# Mutating a minibinder against a carboxymuconolactone decarboxylase family protein

The target is a carboxymuconolactone decarboxylase family protein from Spirochaetia.

Target: MELNHNHIVDEPIVEPAPIKGLRARLAAFLSRKLFGRVLSPIPVLYTRNPAILSFSLKIERTFAASLSLSETEKALVRLSVSLQNGCSFCGDMALAHAFQKKLSKEKFTALVSGEVDSDSFTDSERALLHFVQNRLAGHVDSSVAGKLKEFFSPRQIVDIGWAIAAECYYNTLALTFGIESDGLVASSRKSVPEETRSRPAKTEPGISVAAS

Starting binder: SAIEDFPYGFELLERLVDLGEENAPDEEVRELLAEIFEVFDDGDIAEILSLIKNSDDPIYREFYRRLIRILAQ

In silico complex, binder last:
Amino acid sequence: MELNHNHIVDEPIVEPAPIKGLRARLAAFLSRKLFGRVLSPIPVLYTRNPAILSFSLKIERTFAASLSLSETEKALVRLSVSLQNGCSFCGDMALAHAFQKKLSKEKFTALVSGEVDSDSFTDSERALLHFVQNRLAGHVDSSVAGKLKEFFSPRQIVDIGWAIAAECYYNTLALTFGIESDGLVASSRKSVPEETRSRPAKTEPGISVAAS
Amino acid sequence: SAIEDFPYGFELLERLVDLGEENAPDEEVRELLAEIFEVFDDGDIAEILSLIKNSDDPIYREFYRRLIRILAQ
């Protein structure tokens, strides 16, 4: 269980806004076309502050085109960070993206199961995952840093550090505003909608706006 | 993938709205429409035009009329 149950009962800080205005309606249209529904960051975050959406587009373009990392390495970082921070929405988006890219189901299944030492991973991928775990725990052991340097250039290490920070940014927004998982992969949606109407059982997490 | 396509597709739509707000020359609008037609199918285009046509803001409703004129050429 990666999530702390103590946070489940909190009410959302803000309610979803009505989707009004041409730009928000166009975002909602595109979300329905590409994801099958309007993802909740649109009415929760982006309708209220479109600049946040614009910034997310730049983050996603950087992930897509400006990192000296493979698609597998990028997806491993994004999923590992989201799992360790307990952000089910961002984790589900990272999994969905990895599967759409036809990346190894074995590796991503192992990662969701917490099996970072699995034989499914290469030595460089395990070094990467250990580094992410150490970084997010607050301290990187010299042996973990040394292993990372065996496999990755200084430029790649900067890119790994940036990717960790960028995913934490999405995780923080999703967790802060109670953005729930979309259920895109295997995430179980738990909802108790009926008799406690004054207290929502669950709030959908925010969407990570993916870039090509 | 949907995750890669959203930022690209939405950037095109934001640029279209920007050109309407700026009252950009017809040639710039036509060039952007060509990019949009490469990404969006006929059903998508109809929905995009419908959203512009039915906007609460008269600037965008006027832009809709201009778009229809350009497309009829």

All structures and changes in binding described here are computed predictions, not measurements.

## Helix 1 and its neighboring helices

Binder Ile3 touches target Phe35, Met93 and His97; binder Glu4 meets target His97 and pairs with Lys101, near Glu71; binder Asp18 pairs with target Arg23. What happens with methionine in place of Ile3, serine in place of Glu4 and glutamine in place of Asp18?

Result: Predicted binding is about the same, so the starting binder remains the parent, the design being mutated. Met3 loses target Phe35, and both salt bridges go. New contacts from binder Glu14 and Tyr60 to target Arg23 may compensate.

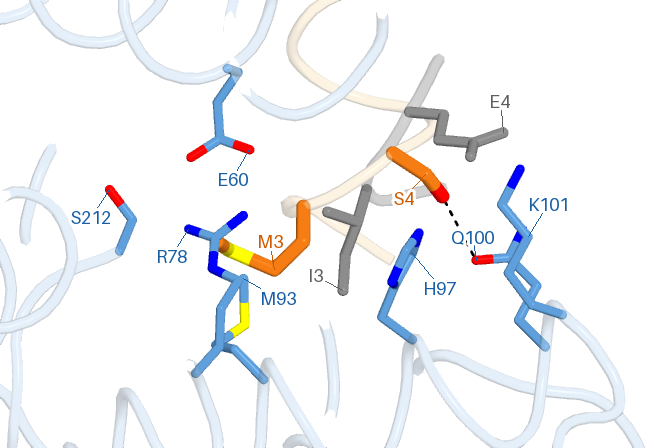
Methionine in place of Ile3 and serine in place of Glu4 (old gray, new orange), near target Met93, His97 and Lys101 (blue). Only one of the repeated predictions is pictured each time, with dashes for its possible hydrogen bonds; the text counts only contacts that most of the models share.

Binder Glu11 and Asp44 form salt bridges with target Arg61 and Lys33, respectively, while binder Leu51 rests on target Arg25, Leu26 and Phe29. What about glycine in place of Glu11, serine in place of Asp44 and arginine in place of Leu51?

Result: The predicted effect is neutral, and the parent stays. Both bridges disappear, suggesting neither is essential. Arg51 keeps leucine's contacts, probably through its hydrocarbon stem, despite nearby positive charges.

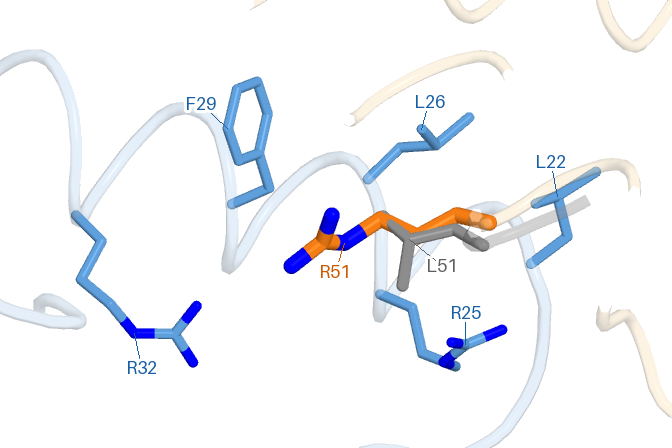
Arginine in place of Leu51, near target Arg25, Phe29 and Arg32.

Binder Ala2 lies against target Leu34 and Phe35. What does asparagine in place of Ala2 do?

Result: Predicted binding hardly moves, and alanine stays. Asn2 finds no lasting partner, and binder Ile3 and Glu4 lose contacts, so this tip may tolerate loosening.

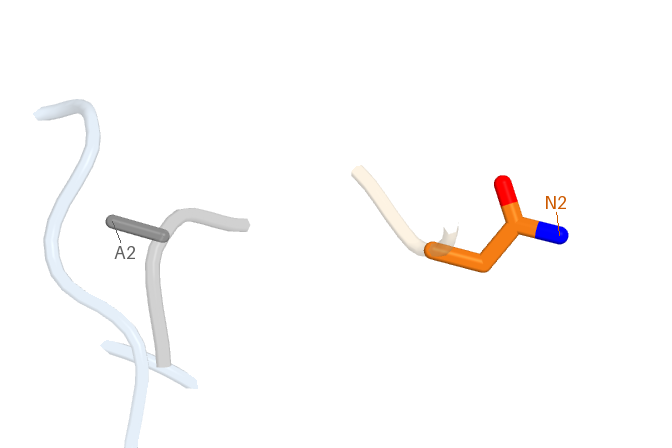
Asparagine in place of Ala2, with the parent overlaid on the new pose and no target residue close enough to draw.

Binder Tyr60, in helix 4, touches target Leu22. How does phenylalanine in place of Tyr60 fare?

Result: The mutant is predicted to match the parent and is set aside. The ring still meets Leu22, apparently without needing its hydroxyl.

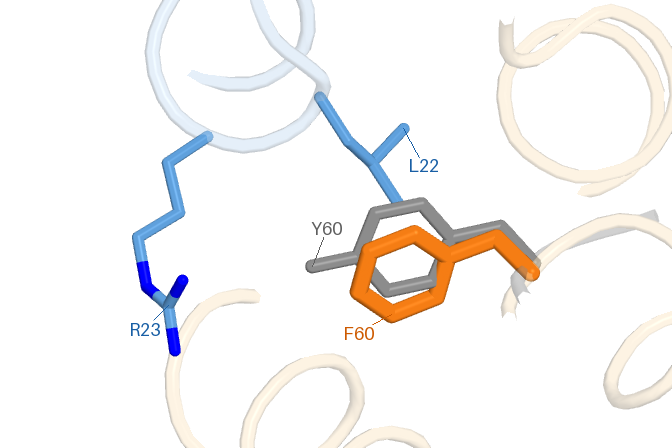
Phenylalanine in place of Tyr60, near target Leu22 and Arg23.

## Around target residues 23 to 34

Binder Glu47, in helix 3, leans on target Phe29. What follows from aspartate in place of Glu47?

Result: No real change in binding is predicted, so glutamate stays. The shorter acid still reaches Phe29.

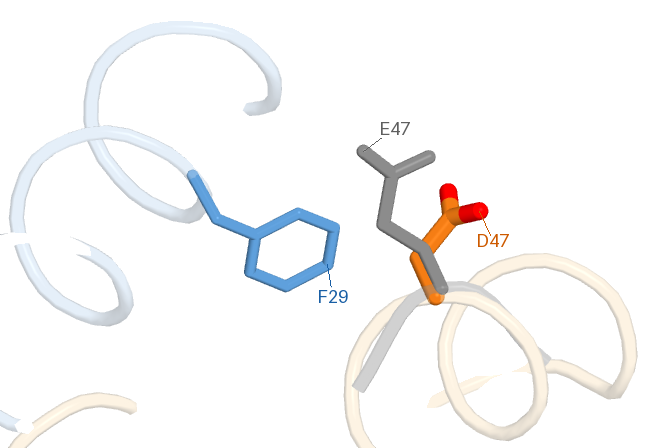
Aspartate in place of Glu47, beside target Phe29.

Binder Asp5 contacts target Leu34. Does glutamate in place of Asp5 matter?

Result: The predicted effect is negligible, and aspartate stays. Glutamate preserves the charge and the contact, and its extra length finds nothing new.

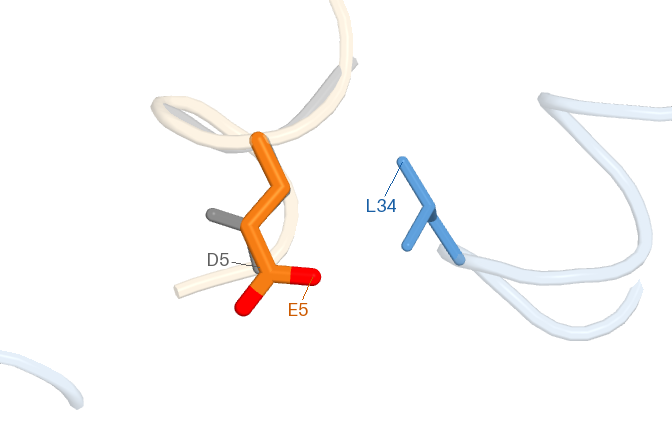
Glutamate in place of Asp5, beside target Leu34.

Binder Leu51 covers target Arg25, Leu26 and Phe29. What comes of histidine in place of Leu51?

Result: Predicted binding holds level, and leucine is retained. Histidine loses Phe29 but gains a backbone hydrogen bond with Arg25, possibly an even trade.

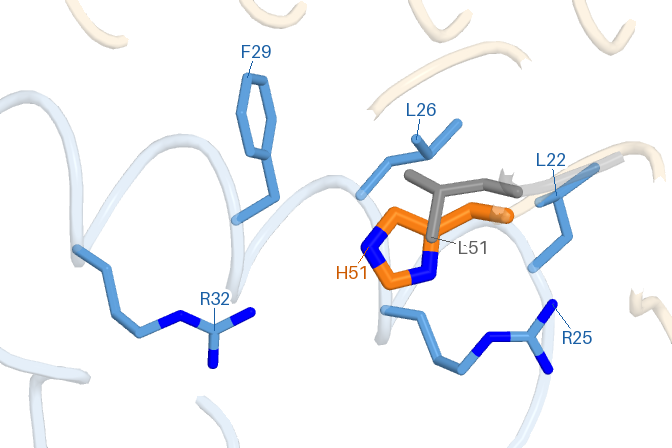
Histidine in place of Leu51, near target Arg25, Leu26 and Phe29.

Binder Glu21 forms a salt bridge with target Arg23. What is the effect of glutamine in place of Glu21?

Result: Binding is expected to be similar, and the parent stands. The neutral amide hydrogen-bonds to Arg23, which seems an adequate substitute.

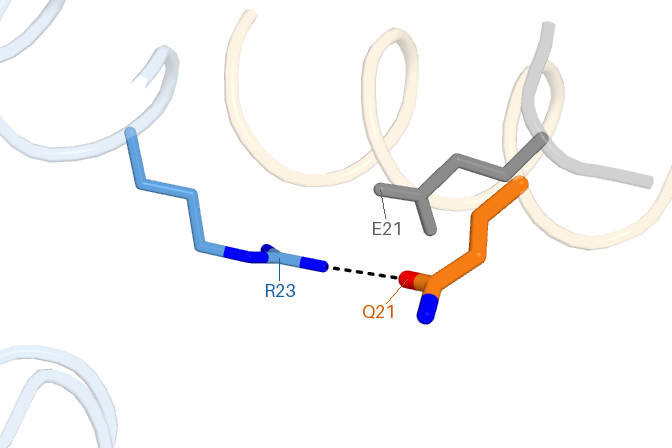
Glutamine in place of Glu21, beside target Arg23.

Binder Leu13 touches target Leu26, binder Glu21 pairs with target Arg23, and binder Asp56 grazes target Arg25. What happens with alanine in place of Leu13, methionine in place of Glu21 and proline in place of Asp56?

Result: These mutations are predicted to diminish binding and are dropped. Ala13 only brushes target Leu26 and Leu30, while Met21 and Pro56 have no stable partners. The binder shifts and loses contacts at its N-terminus. Lost hydrophobic bulk and charge pairing could both contribute, but no single mutation can be blamed.

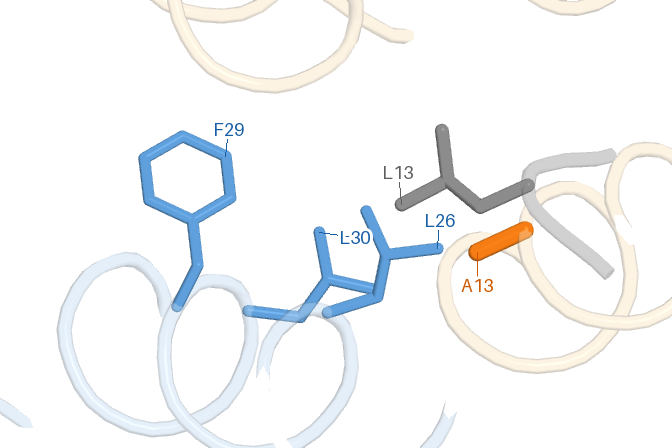
Alanine in place of Leu13, near target Leu26, Phe29 and Leu30.

Binder Asp44 touches target Phe29 and pairs with Lys33. How about glutamate in place of Asp44?

Result: The predicted effect is neutral, so aspartate stays. The same contacts form, suggesting that the flexible lysine accommodates either length.

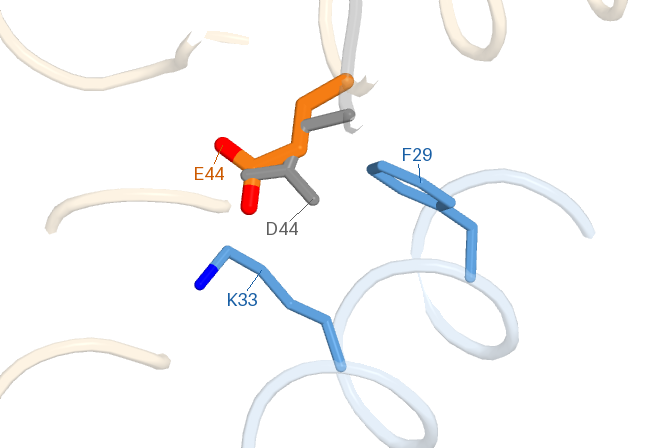
Glutamate in place of Asp44, near target Phe29 and Lys33.

Binder Asp5 meets target Leu34, binder Glu11 pairs with target Arg61, and binder Ile48 sits against target Leu26 and Phe29. What do tyrosine in place of Asp5, lysine in place of Glu11 and valine in place of Ile48 do together?

Result: The predicted effect is negative, and the parent is kept. Tyr5 and Val48 retain their partners, but Lys11 puts positive charge beside target Arg61. Since the mutant containing Gly11 is tolerated, repulsion is a likelier cause than the missing bridge, though it is not tested alone.

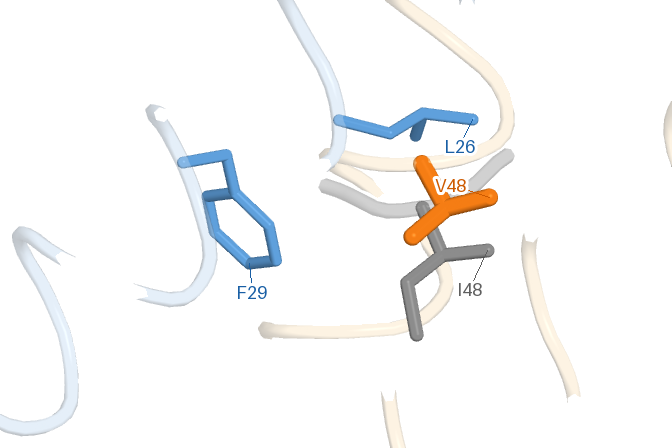
Valine in place of Ile48, near target Leu26 and Phe29.

Binder Leu51 adjoins target Arg25, Leu26 and Phe29. What does isoleucine in place of Leu51 bring?

Result: Predicted binding is essentially unchanged, and leucine stays. Isoleucine keeps those contacts, so exact shape appears unimportant here.

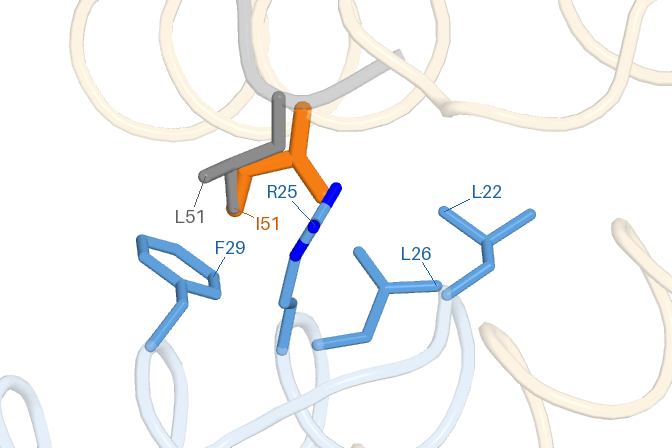
Isoleucine in place of Leu51, near target Arg25, Leu26 and Phe29.

Binder Glu4 meets target His97 and Lys101, close to the like-charged Glu71. Binder Ile52 touches target Leu22, which binder Ser55 only skims. What happens with aspartate in place of Glu4, phenylalanine in place of Ile52 and aspartate in place of Ser55?

Result: The combination is predicted to boost binding, and this mutant becomes the parent. Asp4 keeps the salt bridge to target Lys101, hydrogen-bonds to His97 and no longer crowds Glu71. Phe52 stays on target Leu22. Target Arg25 gains a salt bridge from Asp55 and a backbone hydrogen bond with binder Leu51. Better charge matching is a plausible reason, but the credit belongs to the set.

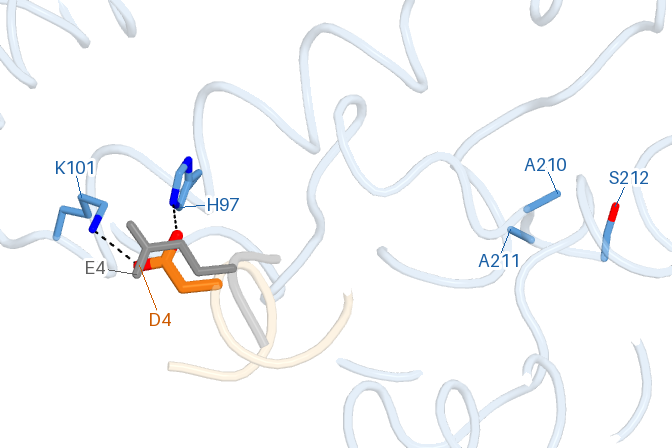
Aspartate in place of Glu4, near target His97 and Lys101.

## The early turns of helix 1

Binder Phe10 nestles among target Arg23, Leu26, Ala27, Leu53 and Leu57. How does tyrosine in place of Phe10 fare?

Result: The predicted effect is positive, and Tyr10 joins the parent. The ring keeps target Ala27, Leu53 and Leu57 but loses Arg23 and Leu26. No new hydrogen bond appears, and the contacts do not explain the gain.

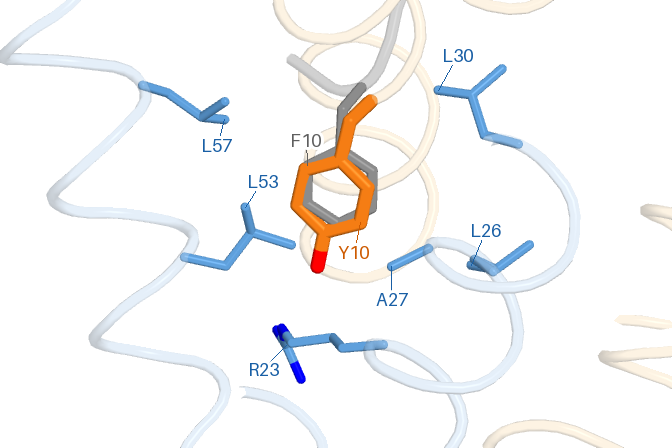
Tyrosine in place of Phe10, near target Ala27, Leu53 and Leu57.

Binder Tyr8 lies against target Arg61. What about arginine in place of Tyr8?

Result: Little changes in predicted binding, and tyrosine stays. Arg8 makes no persistent target contact, suggesting that this position contributes little.

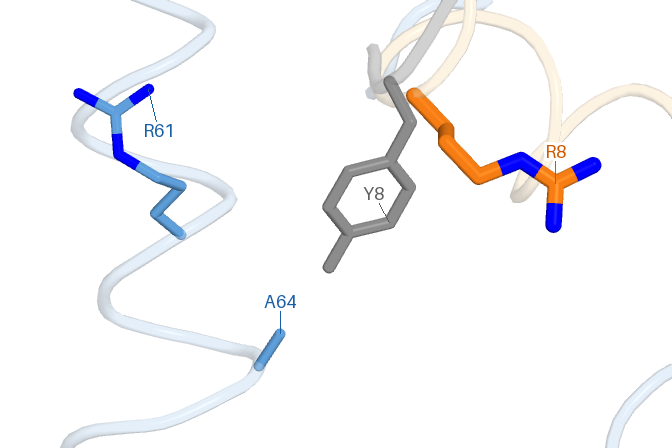
Arginine in place of Tyr8, near target Arg61 and Ala64.

Binder Phe6 contacts target Ala27, Leu30, Ser31, Leu34, Phe35 and Val209. What does isoleucine in place of Phe6 do?

Result: The mutation is predicted to diminish binding and is discarded. Of those partners, only Leu34 remains. The smaller, branched side chain probably cannot span the surface that the ring covers.

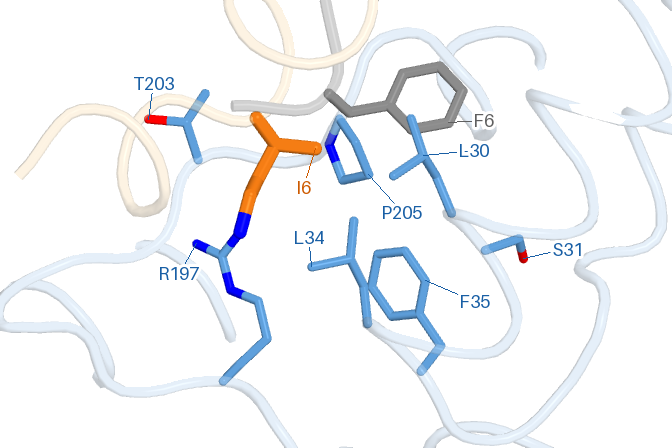
Isoleucine in place of Phe6, near target Leu30, Ser31, Leu34 and Phe35.

In the current parent, Pro7 touches target Val209. What follows from valine in place of Pro7?

Result: Valine is predicted to boost binding and is carried forward. It rests on target Leu57 and Glu60. Binder Ser1 and Ala2 gain hydrogen bonds to target His97 and Gln100, respectively, while binder Asp4 loses its own to His97. Removing proline's backbone constraint may let the helix settle more snugly.

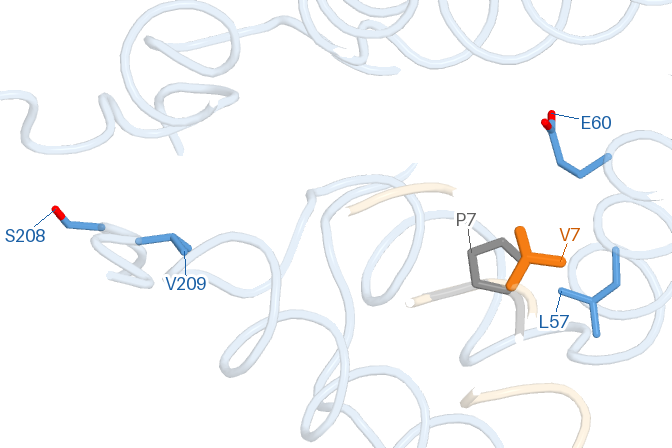
Valine in place of Pro7, near target Leu57, Glu60 and Val209.

Binder Asp5 still touches target Leu34. What does glutamate in place of Asp5 do in this parent?

Result: The predicted effect is again neutral, and aspartate stays. Either acid makes the same contact.

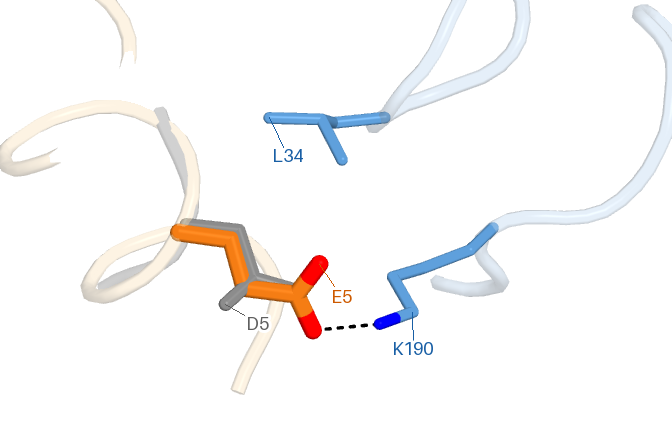
Glutamate in place of Asp5, near target Leu34 and Lys190.

## The whole interface

The best design carries Asp4, Val7, Tyr10, Phe52 and Asp55. It is predicted to bind far better than the starting binder, and its interface is modelled with confidence.

Best design: SAIDDFVYGYELLERLVDLGEENAPDEEVRELLAEIFEVFDDGDIAEILSLFKNDDDPIYREFYRRLIRILAQ

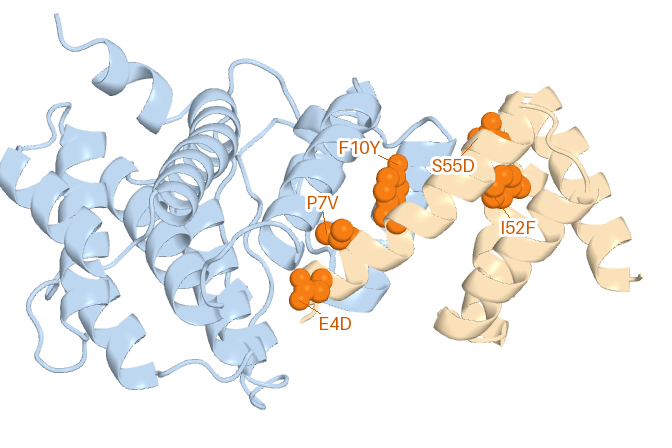
The final complex, with the target pale blue, the binder pale orange and side chains that differ from the start as orange spheres.

The predictions favor a hydrophobic face on binder helix 1. It needs phenylalanine at position 6 against target Leu30, Leu34 and Phe35, valine at 7 against target Leu57, and tyrosine at 10 against target Ala27, Leu53 and Leu57. Binder Leu13, Ile48 and Phe52 extend the nonpolar surface across target Leu22, Leu26 and Phe29, although their separate contributions are untested.

Around this core, the favored design sets acids opposite basic target residues: Asp4 with Lys101, Glu11 with Arg61, Asp18 and Glu21 with Arg23, Asp44 with Lys33, and Asp55 with Arg25. Several of these bridges appear dispensable. Binder positions 5, 44 and 47 accept either acid, and position 51 accepts varied side chains.

The predictions argue against proline at binder position 7 and against trading the ring at 6 for isoleucine. Less certainly, because the evidence comes from combined mutations, they discourage positive charge at 11 and a small side chain at 13.